Researcher: This site on an ACT domain-containing protein from Methanohalophilus mixes exposed aromatic side chains with lysines, so a nanobody has to cover nonpolar surface while accommodating positive charge.

The target is MTQNSIGLILINEKFGICKLKATEKLPEWVLSSSIFSLTRTKEELSVICPENIECEKDWNFFKVKGPLEFDQIGILARISNTLSENEISIFVMSTYDTDYILVKQKNCKAAFYALEAAGMTIEK

The starting nanobody is QVQLVESGGGLVQAGGSLRLSCAASGRTISDLVLAWFRQAPGKEREFVAAVLDEGRTFYADSVKGRFTISRDNAKNTVFLQMNSLKPEDTAVYYCAAELQSSTGEYNFDELYWGQGTQVTVSS

A model of the two together, with the target as the first chain:
């Protein structure tokens, strides 16, 4: 695969995105999950986790194949622009090594083909 | 289960046109995503075009403005109209269909592939 080709992995699991109060105790049901994100600011505790009863449900991950170098430029911009041009809303979760782009399950087919059409490769 | 059979390939001069057809059997295509991919000798299979069940279309940059994908749900057929053909369009063209997950949820599933049809564009 060439250096200019962006590779992504579609993670075939459903995730929820939840907003909790900034002072909320860390939920044990999140901490027991194999994949999660907890981000606390002064304004909120934001949660990404598999299956949730009170969250924005039915999100899928597109994981950017990594590890990405800190000085790499424009990878997330290309992905977000491609999806924006196709009127697909996203949520982004960044880790030390890479970015994860979340899309609603109903938009997952459109996202897949929008990214493929833009020359990106998607593994399922 | 769906079976896909491509037709309409052949030899054409640069600048010419071809229309590929993909007949589906085994189930209706009305709720499926349908796509065309192609593979040139010595290269990986690449995306060409897709049409979603709700009608939205997507095209690889290399074919935009020249190729048009369409579907006819009543005839259970997907088409690829190829205009202004170039030698670099020479490839085996594959029809593909995306099936829903066996769990019944709205998940991406495996693509099912046709056998392919050869398109050769001479200079």
């Amino acid at each position: 695969m060439t250096q200019n080709s962006i590779g992504l992995i579609l993670i075939n699991e459903k995730f929820g995105i939840c907003k909790l109060k900034a002072t909320e105790k860390l939920p044990e049901w999140v901490l027991s999950s194999s994949i999660f994100s907890l981000t606390r600011t002064k304004e909120e505790l934001s949660v990404i986790c598999p299956e949730n009863i009170e969250c924005e449900k039915d999100w899928n991950f597109f994981k950017v194949k990594g590890p990405l170098e800190f000085d790499q430029i424009g990878i997330l911009a290309r992905i977000s622009n491609t999806l924006s041009e196709n009127e697909i809303s996203i949520f982004v979760m960044s880790t030390y090594d890479t970015d994860y782009i979340l899309v609603k399950q109903k938009n997952c087919k459109a996202a897949f083909y929008a990214l493929e059409a833009a020359g990106m490769t998607i593994e399922k | 289960q769906v079976q896909l059979v491509e037709s309409g390939g052949g030899l054409v001069q640069a600048g010419g046109s071809l229309r590929l057809s993909c007949a589906a059997s085994g189930r209706t295509i009305s709720d499926l995503v349908l796509a065309w991919f192609r593979q040139a000798p010595g290269k990986e299979r690449e995306f060409v075009a897709a049409v979603l069940d709700e009608g939205r279309t997507f095209y690889a940059d290399s074919v935009k403005g020249r190729f048009t994908i369409s579907r006819d749900n009543a005839k259970n057929t997907v088409f690829l109209q190829m205009n202004s053909l170039k030698p670099e369009d020479t490839a085996v063209y594959y029809c593909a269909a995306e099936l829903q997950s066996s769990t019944g949820e709205y998940n991406f599933d495996e693509l099912y592939w046709g056998q392919g049809t050869q398109v050769t564009v001479s200079s």

Modeller: All structures and binding effects here are computed estimates, not measurements. Numbering is sequential along each chain. Initially, binder V33, F47, A50, L52 and F58 surround target Y113, while CDR3 reaches target L10, F112, K14 and K124. Each mutant is built on, and compared with, the best design so far, called the reference.

Researcher: Do A50E, L52W, R56L and L111T improve affinity over the start?

Modeller: No, predicted affinity is far poorer, and no reliable complex emerges. Binder A50 and L52 normally lie against target Y113, so a charge and a bulky indole may crowd that ring.

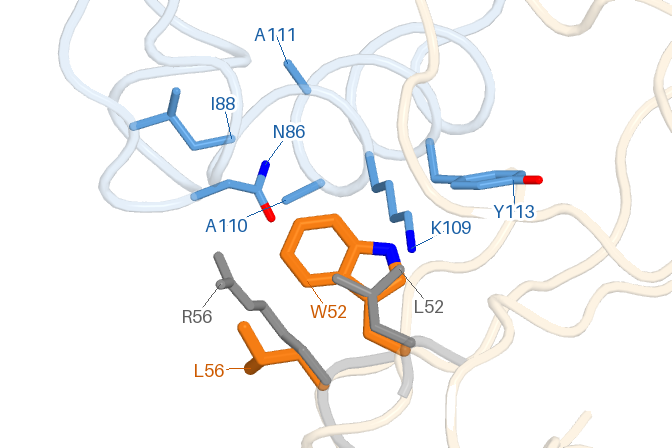
L52W and R56L, overlaid on the earlier pose near target A110 and Y113, with old side chains gray, new ones orange and target residues blue. These views use one predicted model apiece and draw its polar contacts as dashes; the text counts only contacts that most of the models share.

Researcher: Would Y59K with F108W mature affinity?

Modeller: No, predicted affinity stays about flat, so the reference stands. Binder position 59 only grazes target A117 either way. The tryptophan keeps target L10, F112 and K124, trading contact with C108 and K109 for a backbone hydrogen bond to K124, perhaps an even exchange.

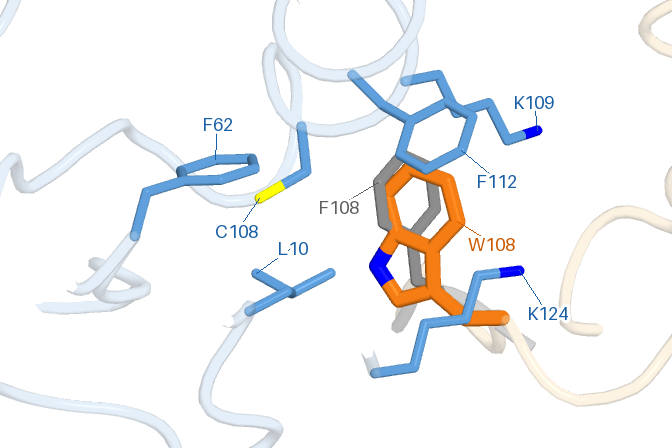
F108W beside target L10, F112 and K124.

Researcher: Are D31G, L52V, R56D and F108I likely to gain or lose affinity?

Modeller: They are predicted to lose heavily, with no dependable pose. Binder L52 and F108 both shrink, possibly loosening separate hydrophobic patches, but no single substitution can be blamed.

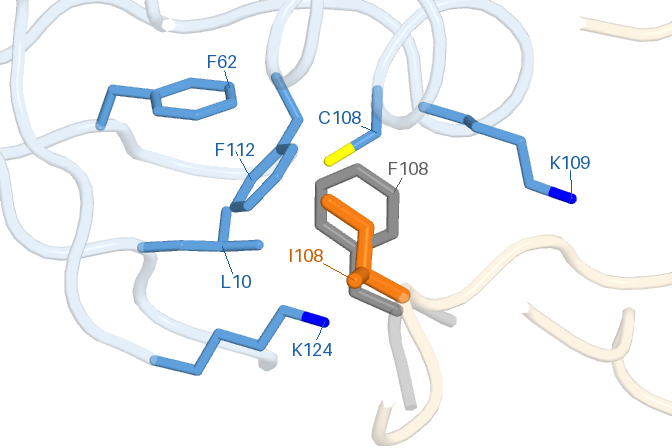
F108I near target L10, C108 and F112.

Researcher: Do A50V, L52R, Y106I and D109E improve recognition?

Modeller: No, modelled recognition is much worse, and the binder's placement is uncertain. Arginine puts positive charge where binder L52 meets target A110 and Y113, which may be costly. Binder Y106 also loses the ring that rests on target Q105 and K109.

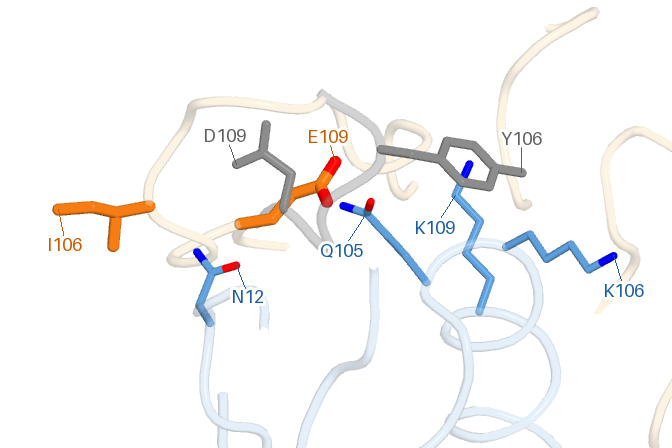
Y106I and D109E, overlaid on the earlier pose near target Q105 and K109.

Researcher: Do Y59F and E98K give better affinity?

Modeller: No, computed affinity is poorer. Binder position 59 still just brushes target A117, but E98's salt bridge to target K124 disappears, leaving a lysine that skims Y113. Reversing the charge is the likelier cause.

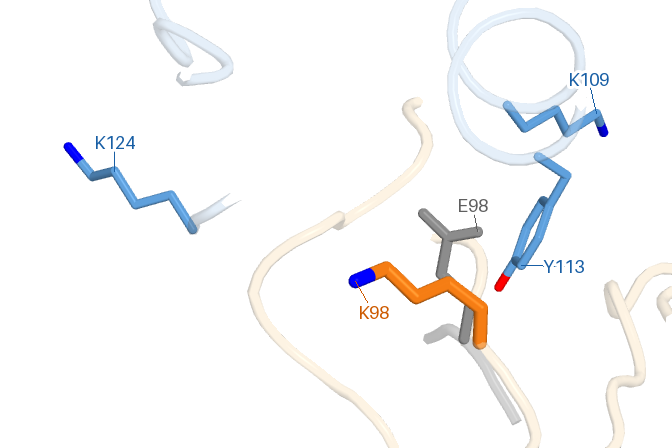
E98K near target Y113 and K124.

Researcher: Would R56V, F58I, E98Q and N107T count as affinity-maturing?

Modeller: No, they sharply erode predicted affinity and leave no credible pose. The binder gives up both the F58 ring, which covers target A110, Y113 and A114, and the charge that pairs with target K124. Either could matter.

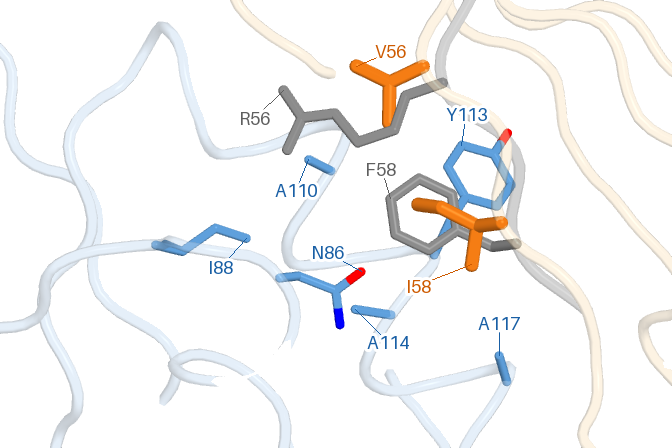
F58I and R56V near target A110, Y113 and A114.

Researcher: Should E98D with L111Q gain or lose affinity?

Modeller: A gain is predicted, and this mutant becomes the reference. The shorter acid hydrogen-bonds to target Y113 instead of pairing with K124, while binder position 111 stays peripheral. A carboxylate suits a tyrosine hydroxyl, which may explain the gain, though the substitutions are not separated.

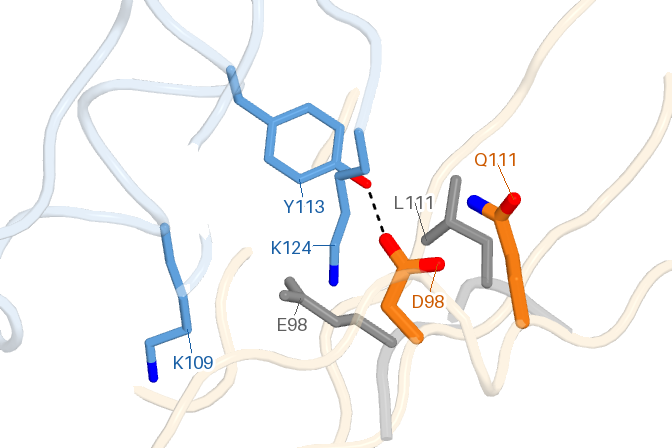
E98D and L111Q near target Y113 and K124.

Researcher: Do D98V, E105D, F108Y and Q111F improve recognition?

Modeller: No, predicted recognition worsens greatly. Valine cannot keep the hydrogen bond to target Y113, and binder Y108 loses the phenylalanine's hold on target L10, F112 and K124. New contacts, including a salt bridge from binder D105 to target K14, apparently cannot compensate.

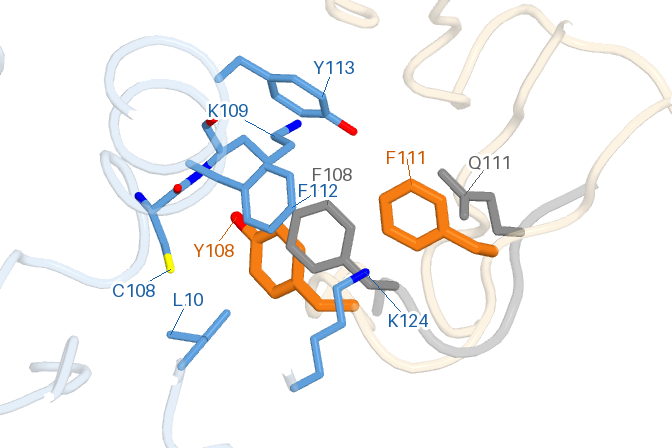
F108Y and Q111F near target L10, F112 and Y113.

Researcher: Do F58N, D98E, E105M and F108L beat the reference on affinity?

Modeller: No, expected affinity is far poorer, with no trustworthy complex. Glutamate at binder position 98 is compatible with the starting pose, so I suspect more the loss of two contacting rings, binder F58 and F108.

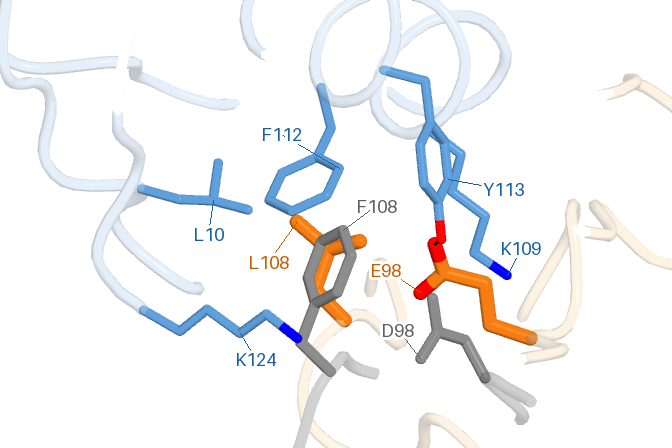
F108L and D98E near target L10, Y113 and K124.

Researcher: Would R56Y, F58V, Q100Y and Y106D mature affinity?

Modeller: No, predicted affinity erodes badly and the pose is unresolved. Valine probably covers less of the target helix than binder F58, and aspartate replaces the ring lying on target K109. The new tyrosines, at positions with little prior contact, bring no rescue.

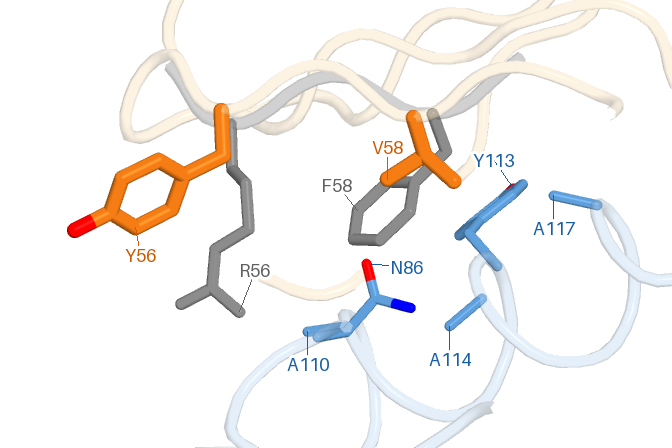
F58V and R56Y near target A110, Y113 and A114.

Researcher: Are L99F, E105P, N107A and F108I likely to gain or lose?

Modeller: They are expected to gain affinity, and all four carry forward. CDR3 rearranges its contacts: binder A107 meets target L10 and N60, I108 meets L10 and K124, and both make backbone hydrogen bonds to target N12. Binder S101 and G104 add backbone bonds to target Q105 and K14, while Y106 leaves K109. Binder F99 has no lasting contact, and P105 may help by constraining the loop. F108I also appears in an earlier failed mutant, so context seems to matter.

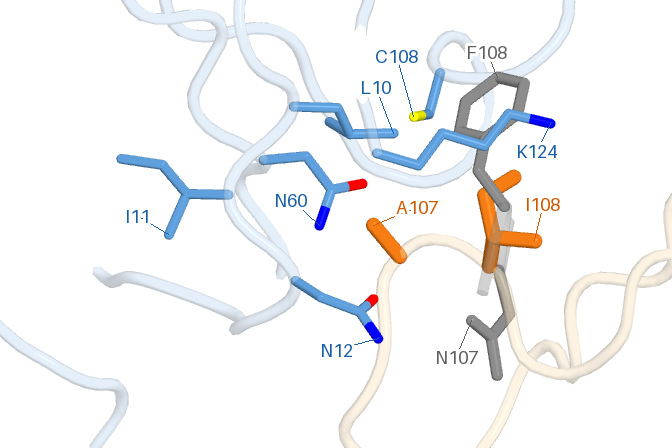
F108I and N107A near target L10, N12 and N60, with the old binder overlaid on the new pose.

Researcher: Do A50S, S102D, Y106G and D109G improve recognition?

Modeller: Yes, modelled recognition improves, making this the reference. Binder S50 is small enough to stay against target Y113. G106 exchanges the tyrosine's packing on target N12 for a backbone hydrogen bond to it, while D102 and G109 make no stable contact. Some contacts from binder Q100, G104 and A107 go, but F99 now nestles among target L10, K109, F112, Y113 and K124. The glycines may let the loop settle differently.

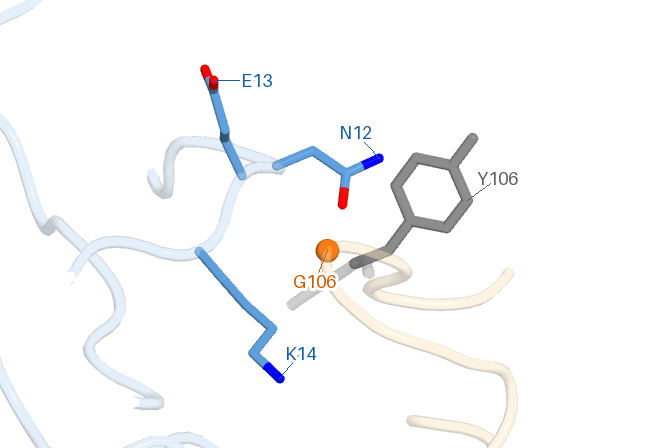
Y106G beside target N12, E13 and K14.

Researcher: Do D31N and F99Y give better affinity?

Modeller: No, predicted affinity is poorer. Binder position 31 loses only a glancing touch on target K109, but Y99 keeps none of the phenylalanine's packing. The added hydroxyl plausibly fits badly among those largely nonpolar surfaces.

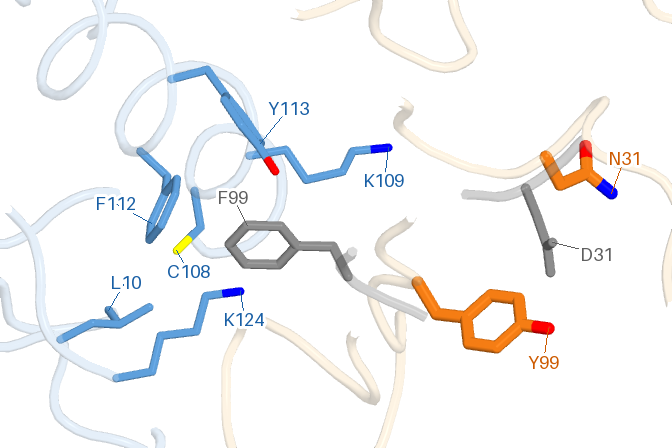
F99Y and D31N near target K109, F112 and Y113.

Researcher: Would D53Y, Y59S, D98N and G104Y be a maturing change?

Modeller: No, computed affinity falls steeply, without a convincing pose. In the reference, binder D53 pairs with target K109, and D98 engages both Y113 and K124. Neutralizing both acids removes two salt bridges, a plausible cause.

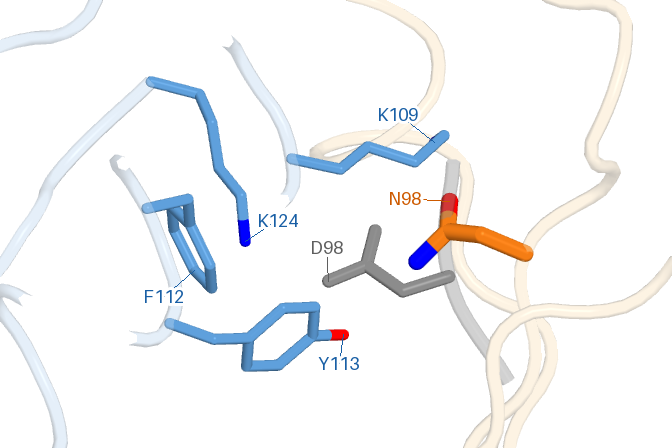
D98N near target Y113 and K124.

Researcher: Should V33S, S50V, Y59G and F99M gain or lose affinity?

Modeller: A large loss is predicted. Binder V50 still touches target Y113, but S33 gives up that contact and M99 fails to hold the phenylalanine's site. Binder A35 leaves Y113 too, and D98 loses target K124. Small gains at binder L52 and F58 seem unable to offset this.

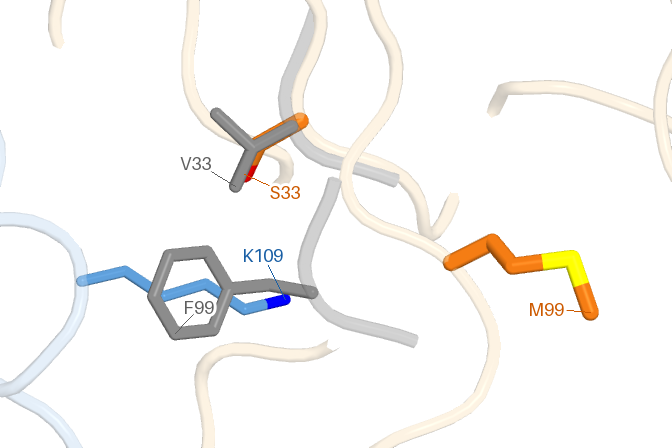
F99M and V33S with target K109, the old binder overlaid on the new pose.

Researcher: Do D53P and A107T improve recognition?

Modeller: No, predicted recognition is far worse. Proline removes the salt bridge to target K109 and may distort CDR2, while binder T107 loses a marginal contact with target N12. Binder A35, L52 and D98 lose contacts as well, and others appear, suggesting that the whole interface shifts.

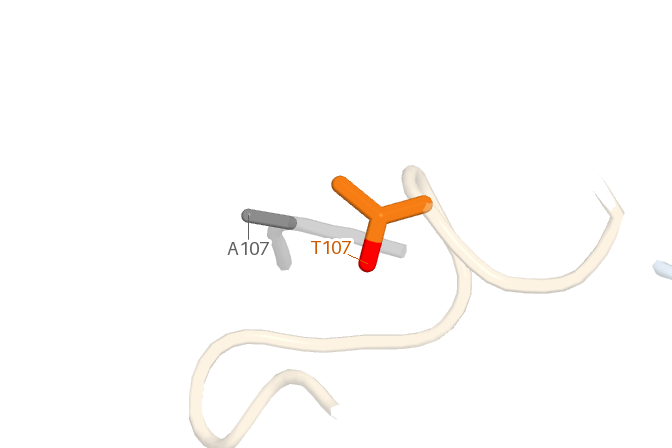
A107T, with the old binder overlaid on the new pose and no target residue close enough to draw.

Researcher: Which design comes out best?

Modeller: The one carrying A50S, E98D, L99F, S102D, E105P, Y106G, N107A, F108I, D109G and L111Q. It is predicted to bind far better than the start, with a confidently modelled interface.

Its sequence is QVQLVESGGGLVQAGGSLRLSCAASGRTISDLVLAWFRQAPGKEREFVASVLDEGRTFYADSVKGRFTISRDNAKNTVFLQMNSLKPEDTAVYYCAADFQSDTGPGAIGEQYWGQGTQVTVSS

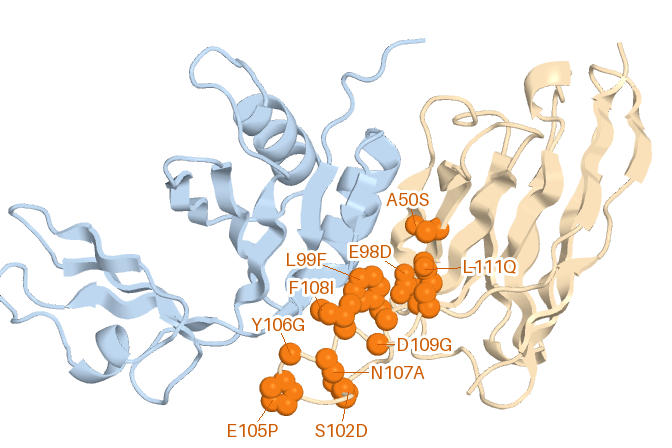
The final complex, target pale blue and binder pale orange, with side chains that differ from the start as orange spheres.

Researcher: What does this target want from a binder?

Modeller: The predictions favor enclosing target Y113 with compact side chains at binder positions 33, 35 and 50 and aromatic rings at 47 and 58, with L52 alongside on target K109 and A110. They favor acids at binder 53, for target K109, and at 98, preferably aspartate, for target Y113 and K124. In CDR3, they favor phenylalanine at 99 against target L10 and F112, a hydrophobic residue such as isoleucine at 108, and a backbone able to hydrogen-bond to target N12.

They disfavor removing those acids, shrinking binder F58, putting bulk or charge at 50 and 52, and replacing F99 with tyrosine or methionine. Since substitutions always come in groups, each individual preference remains an inference.